The target is an M50 family metallopeptidase from an unclassified Actinomadura.

Target sequence: MSRMATAWHEAGHAVMCHMVRGHFRYITLRPRGKKAGTNGHVYGVRTPGRLAMVYVLMAGPVVQSAIEGRPVVDVLTSTGCRDLLKAADIVERTPGIDLWETVLAVDKVLAVSTRLRAVETIANALQDQTRALTYREFLALLGEGDK

Starting minibinder sequence: GKTKAQKKIIKVMIFFAKILIKSEKESIKTRKEKADFYLELPTNLLAREVLAPPEDEKKLSYYANAIKKSVGSYKEFKKEVEKLIKFLKELLKQ

In silico complex, binder last:
């Protein structure tokens, strides 16, 4: 249960990062560093702007909310709290970004069936192994690896 | 007192409440939806990260309900949101 939800959460980050023309180094379900309570992460995320980064940060919790059938606010204030606080820092410094509007936009974007299938594909791959998934492996899994 | 992390959470709650004050030109529907979203975040964060006393949780609920009841009049909505901001600022000083 927790492993599946974590995988979908991280896959949500990764797919959104790709959709906003960002990049990342790898995805893993292993905790970051030695701190307990950090399950999985997408490492090395870079995006073409602050709004794009807020989209990426909200995508994990939004996907997790859908999979668990829980309100996104409950996810954002529990397992997604780090994502929320990072997003709040950006929004506070960036006029014109609204967190609520971004959550609605991300939910709409990721509800598209081909995008949701991409998230599922990555989530399943993450659950099937213990190794980190590189950006190139991510692209290959989505049928974009011929490059 | 409070830790740096707890103070950060309260400051984020104040920032979210201030977003609601900027809703004058928004439809009543949008104002209500934003109120539902931005008020639930402070309530949940306080309960989970700040470990506020039960009295403070009751006060948060009181302010949140008053704000939600006032969404139909921006003048009254702003007044109720300002009460919440004052409360959060006092909480930050404790």
């Amino acid at each position: 249960m927790s492993r599946m939800a974590t995988a979908w959460h991280e896959a949500g980050h990764a797919v959104m990062c790709h959709m906003v023309r960002g990049h990342f180094r790898y995805i893993t379900l292993r905790p970051r560093g030695k701190k307990a309570g950090t399950n999985g992460h997408v490492y090395g995320v870079r995006t073409p702007g602050r709004l794009a980064m807020v989209y990426v940060l909200m995508a994990g919790p939004v996907v997790q909310s859908a999979i668990e059938g829980r309100p996104v606010v409950d996810v954002l204030t529990s397992t997604g709290c780090r994502d929320l606080l990072k997003a709040a820092d950006i929004v506070e410094r960036t006029p014109g970004i609204d967190l609520w509007e971004t959550v609605l936009a991300v939910d709409k974007v990721l509800a598209v069936s081909t995008r949701l299938r991409a998230v599922e594909t990555i989530a399943n791959a993450l659950q099937d192994q213990t190794r980190a998934l590189t950006y190139r492996e991510f692209l290959a899994l989505l049928g974009e690896g011929d490059k | 007192g409070k830790t740096k992390a707890q103070k950060k959470i309260i400051k984020v709650m104040i920032f979210f409440a201030k977003i609601l004050i900027k809703s004058e030109k928004e439809s009543i529907k949008t104002r209500k939806e934003k109120a539902d979203f931005y008020l639930e975040l402070p309530t949940n964060l306080l309960a989970r990260e700040v470990l506020a006393p039960p009295e403070d949780e009751k006060k948060l609920s009181y302010y949140a309900n008053a704000i939600k009841k006032s969404v139909g009049s921006y003048k009254e909505f702003k007044k109720e949101v300002e009460k919440l901001i004052k409360f959060l600022k006092e909480l930050l000083k404790q």

All structures and outcomes here are computed predictions, and none has been checked by experiment.

## Variant 1

The binder substitutions N65->D, in helix 3, and S73->N, in a loop, replace residues with no steady target contact. They yield a binder predicted to grip the target about as firmly as the starting design, which remains the incumbent. Neither new residue engages the target, which probably explains the neutral result, although binder K34 loses its salt bridge to target E101.

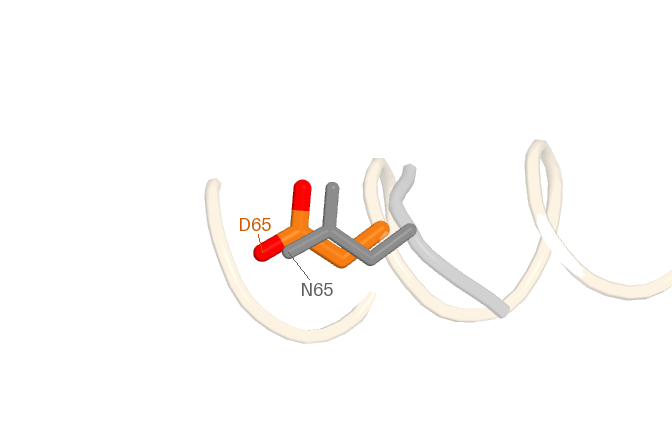
Binder substitution N65->D, with the old side chain gray and the new one orange; target residues, blue in the close-ups, are too distant to appear. Each close-up shows one of several predicted models, with close polar atoms joined by dashes; a bond that most other predictions lack is treated as absent in the text.

## Variant 2

K34->W and F37->Y alter binder helix 2. K34 forms salt bridges with target D98 and E101 and rests on W100, while F37 fills a hydrophobic patch of target V73, L76, L99, W100 and V103. The pair is likely very detrimental to binding and is discarded. No reliable complex emerges. Tryptophan cannot replace the lysine's charge pairing, and the tyrosine hydroxyl may be hard to bury, but these effects cannot be separated.

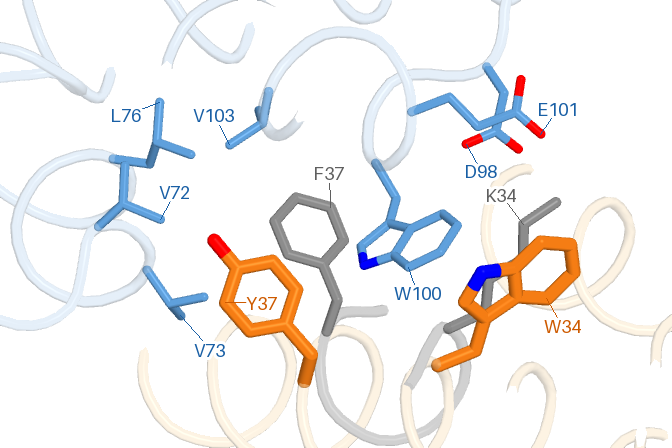
F37->Y and K34->W, overlaid on the earlier pose, with target V73, L76, D98, W100 and E101.

## Variant 3

This variant combines F15->H, F37->H and E40->R. Binder F15, in helix 1, lies against target V91 and E92; F37 occupies the hydrophobic patch, and E40 touches target V73. For predicted binding, the combination is severely harmful, and the incumbent stays. The binder cannot be placed with confidence. Histidine is smaller and more polar than phenylalanine, so it may cover both sites poorly.

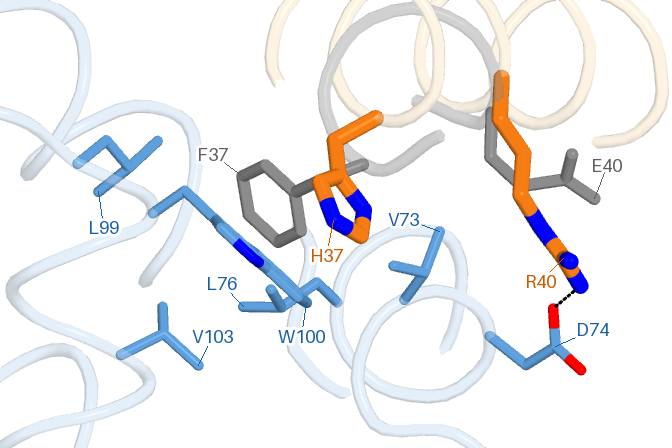
F37->H and E40->R with target V73, D74, L76, L99 and W100.

## Variant 4

The binder receives I19->T, N44->L and E82->K. I19, in helix 1, grazes target D98; N44, in helix 2, packs against target T77; and E82, in helix 4, has no steady contact. Under these substitutions, predicted affinity goes up, and all three pass into the new incumbent. Each position keeps much the same contacts. Leucine may suit the methyl group of target T77 better than asparagine does, though no variant isolates that change.

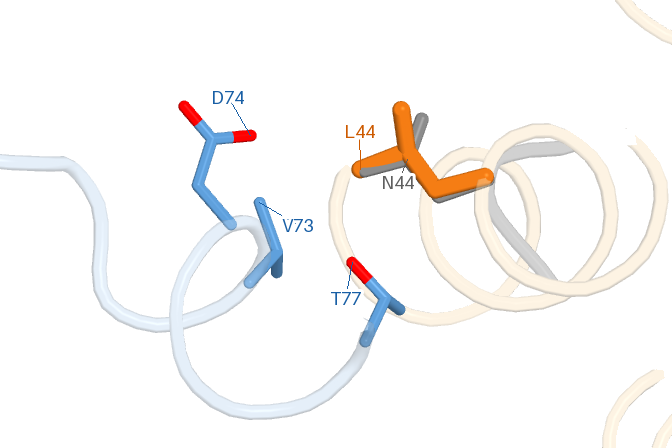
N44->L with target V73, D74 and T77.

## Variant 5

P42->M, in binder helix 2, and Y63->H, in helix 3, replace residues without a lasting target contact. They yield a binder predicted to grip the target far more firmly than the incumbent, and both are carried forward. Neither new side chain engages the target, but binder R48 gains a salt bridge to target D74. The benefit therefore appears indirect. Proline lacks a backbone NH and disrupts helices, so its removal may steady helix 2 and help position R48; a contribution from H63 cannot be excluded.

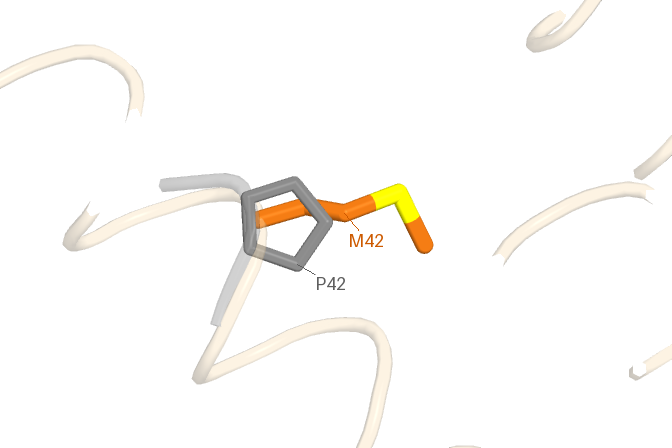
P42->M, with no target residue near enough to draw.

## Variant 6

The substitutions are I9->V, L45->E and R48->H. In the incumbent, binder I9 touches target L85, and L45 touches target T77 and L84. Binder R48, though near target R70, forms a salt bridge and a backbone hydrogen bond with target D74, and both hydrogen-bonds to and packs against T77. The set is likely highly detrimental to binding and is dropped. V9 loses target L85, E45 retains only T77, and H48 merely brushes T77. The loss plausibly reflects reduced hydrophobic cover and the removal of arginine's long, charged side chain.

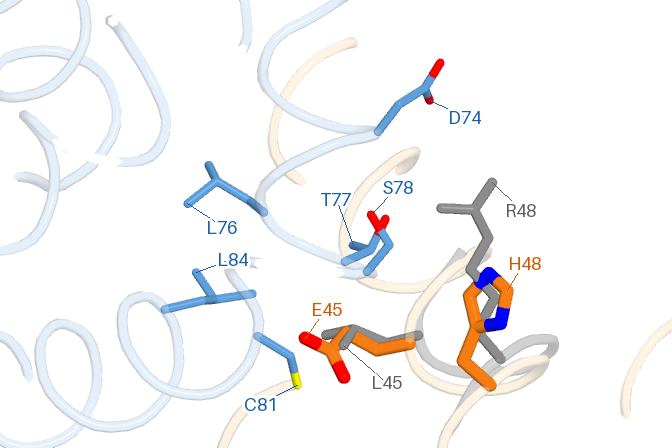
L45->E and R48->H with target D74, T77, C81 and L84.

## Variant 7

F37->W, L41->Q and L45->F run along one face of binder helix 2. F37 sits in the hydrophobic patch, L41 contacts target V73, L76 and L84, and L45 contacts target T77 and L84. For modelled binding, the trio is very harmful and is not retained. No dependable binding arrangement is found. The larger rings may crowd the interface, while glutamine puts a polar amide against aliphatic side chains.

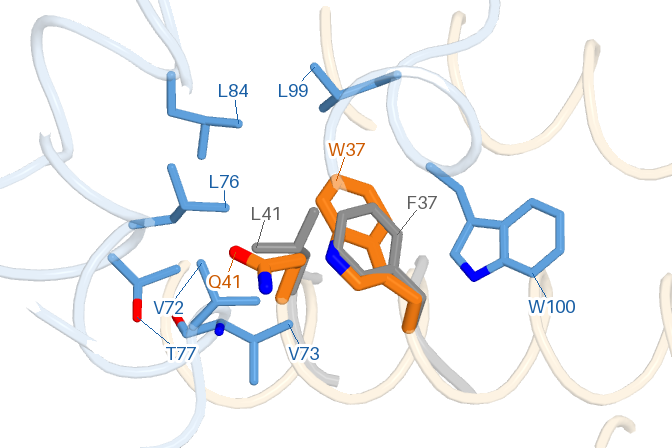
F37->W and L41->Q, overlaid on the earlier pose, with target V73, L76, L84, L99 and W100.

## Variant 8

This variant carries F15->K, E33->V and Y38->A. Binder F15 covers target V91 and E92, and E33 leans on target W100. Binder Y38 packs against target L99 and W100 and hydrogen-bonds to their backbone and to D98. Under these substitutions, expected affinity goes down sharply, leaving the incumbent in place. K15 only grazes target E92, while V33 and A38 make no steady contact. The binder shifts, and its I9, T30 and L41 lose contact with target L85, W100 and L76, respectively. Losing tyrosine's combination of packing and hydrogen bonding is one likely contributor.

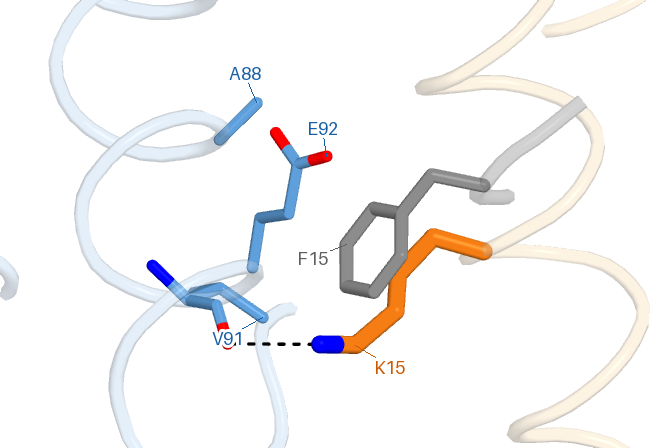
F15->K with target A88, V91 and E92.

## Variant 9

V12->I and L45->V exchange aliphatic side chains. Binder V12, in helix 1, contacts target L85 and A88, and L45 contacts target T77 and L84. The pair yields a binder predicted to grip less firmly than the incumbent, so it is set aside. I12 keeps only target A88, and V45 only T77. Binder I9 also loses target L85, L44 loses V73, and R48 moves its backbone hydrogen bond from D74 to T77. Valine seems too short to reach target L84, suggesting that shape matters as well as hydrophobicity.

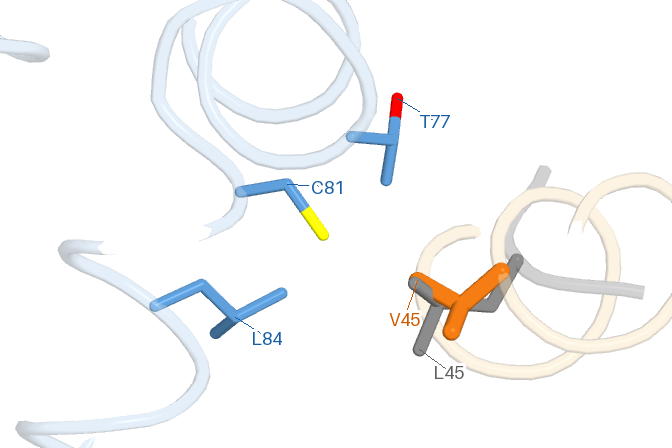
L45->V with target T77, C81 and L84.

## Variant 10

The binder receives F16->R, R48->Q and E49->F. F16, in helix 1, packs against target A88 and L99. In helix 2, R48 engages target D74 and T77, and E49 touches target C81. These changes are likely strongly detrimental to binding and are not kept. R16 only skims target V91 and E92, and Q48 skims T77. F49 contacts both target T77 and C81, but binder I9, L41 and L45 lose L85, L76 and L84, respectively. The added ring apparently cannot offset the lost packing and salt bridge.

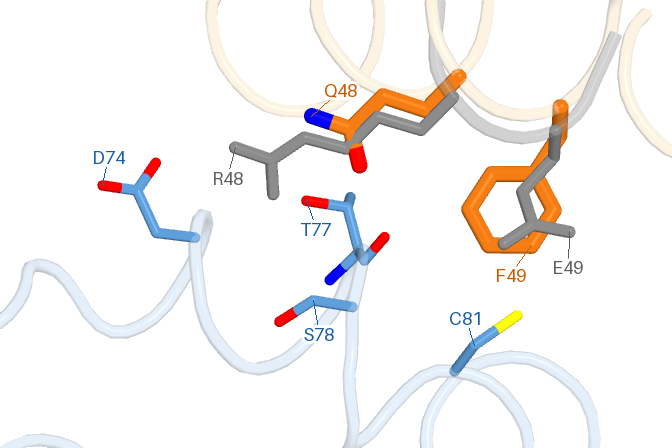
R48->Q and E49->F with target D74, T77, S78 and C81.

## Variant 11

F16->V and L41->K replace binder residues that contact, respectively, target A88 and L99 and target V73, L76 and L84. For predicted binding, the pair is severely harmful, and the incumbent stands. Modelling gives no trustworthy complex. Valine may leave a gap, and lysine would bring a charge into a nonpolar site.

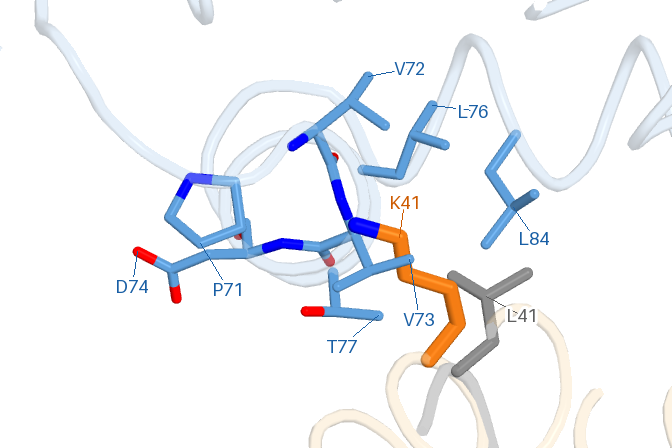
L41->K, overlaid on the earlier pose, with target V73, L76, T77 and L84.

## Variant 12

F37->Q and R48->D alter the binder's contacts with the hydrophobic patch and with target D74 and T77. Under these substitutions, computed affinity goes down steeply, and neither is adopted. The binder's placement is uncertain. Glutamine probably matches the patch poorly, and aspartate could repel target D74, with which arginine pairs.

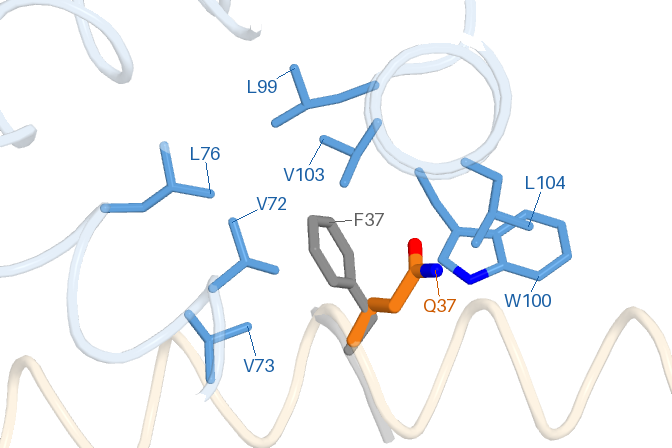
F37->Q, overlaid on the earlier pose, with target V73, L76, L99, W100 and V103.

## Variant 13

I9->R replaces the binder residue touching target L85, and F37->L replaces the ring in the hydrophobic patch. They yield a binder predicted to grip less firmly than the incumbent, which is retained. R9 forms a salt bridge with target D89. L37 stays in the patch, gaining target L84 but losing V103. The binder shifts, making some new contacts while its T30 loses target W100, E40 loses V73, and Y38 loses a backbone hydrogen bond to L99. Leucine seems to preserve the site's chemistry without matching phenylalanine's shape, although R9 may also drive the shift.

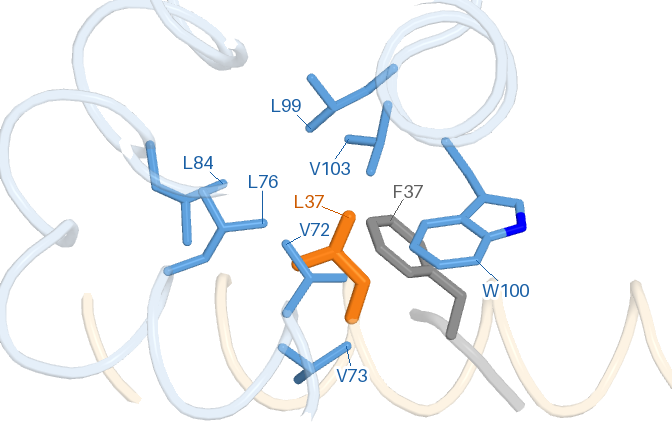
F37->L with target V73, L76, L84, L99, W100 and V103.

## Variant 14

F16->Y, R48->K and E49->D are conservative binder substitutions. F16 contacts target A88 and L99, R48 engages D74 and T77, and E49 touches C81. Together they are likely detrimental to binding and are dropped. Y16 keeps target L99 and trades A88 for L84, K48 barely reaches D74 and T77, and D49 only brushes T77 and C81. Binder L41 also loses target L76. Lysine keeps the charge but apparently cannot reproduce the hydrogen bonding of arginine's guanidinium group.

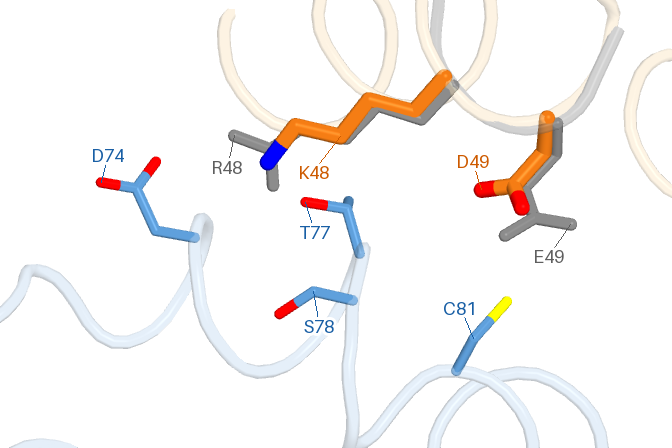
R48->K and E49->D with target D74, T77, S78 and C81.

## Variant 15

R48->K and E49->D are now combined with Y38->N, which replaces the binder ring that packs against target L99 and W100 and hydrogen-bonds to D98. For predicted binding, the combination is harmful, and the incumbent is unchanged. N38 has no steady contact, and D49 again only brushes target T77 and C81. K48 packs against target T77 and sits near the like-charged R70, with no salt bridge to D74. The shared pair may underlie both this loss and the previous one, but it is never tried alone.

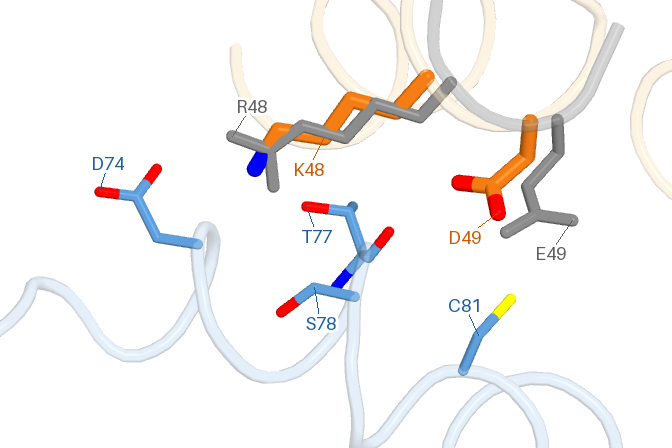
R48->K and E49->D in this variant, with target D74, T77, S78 and C81.

## Variant 16

E26->N replaces a binder loop residue near the like-charged target E101, and E33->R replaces one resting on target W100. Under these substitutions, predicted affinity holds roughly steady, so the incumbent is kept. N26 has no steady contact, while R33 still packs against target W100. Position 33 may need a long side chain more than a particular charge, and removing the possible repulsion at position 26 brings no evident gain.

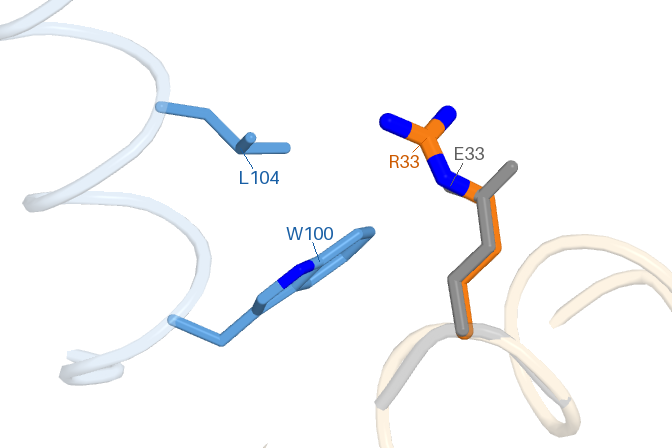
E33->R with target W100 and L104.

## Final design and interface preferences

The best design is variant 5, which carries I19->T, P42->M, N44->L, Y63->H and E82->K. It is predicted to bind far better than the starting design, with a confidently modelled interface.

Final sequence: GKTKAQKKIIKVMIFFAKTLIKSEKESIKTRKEKADFYLELMTLLLAREVLAPPEDEKKLSYHANAIKKSVGSYKEFKKEVKKLIKFLKELLKQ

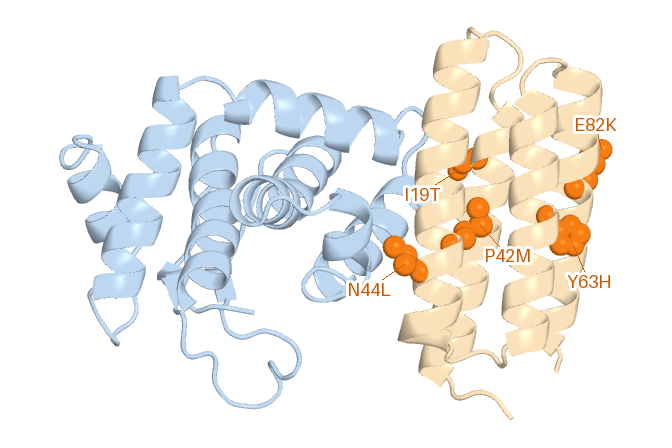
The final complex, with the target pale blue, the binder pale orange and side chains that differ from the start as orange spheres.

Because substitutions are made in groups, preferences at single positions remain inferences. The predictions favor a proline-free binder helix 2 with a hydrophobic face: phenylalanine at 37 for target V73, L76, L99, W100 and V103, and leucines at 41, 44 and 45 spanning target V73, L76, T77 and L84. In binder helix 1, they favor I9, V12, F15 and F16 against target L85, A88, V91, E92 and L99.

The favored polar contacts flank this core. Binder K34 pairs with target D98, Y38 combines packing with hydrogen bonds to target D98 and the L99 and W100 backbone, and R48 engages target D74 and T77. Binder positions 26, 65 and 73 appear tolerant, as does 33 if its side chain stays long. The predictions disfavor polar or charged groups in the hydrophobic core, resizing its side chains, shortening Y38, and replacing R48, even with lysine.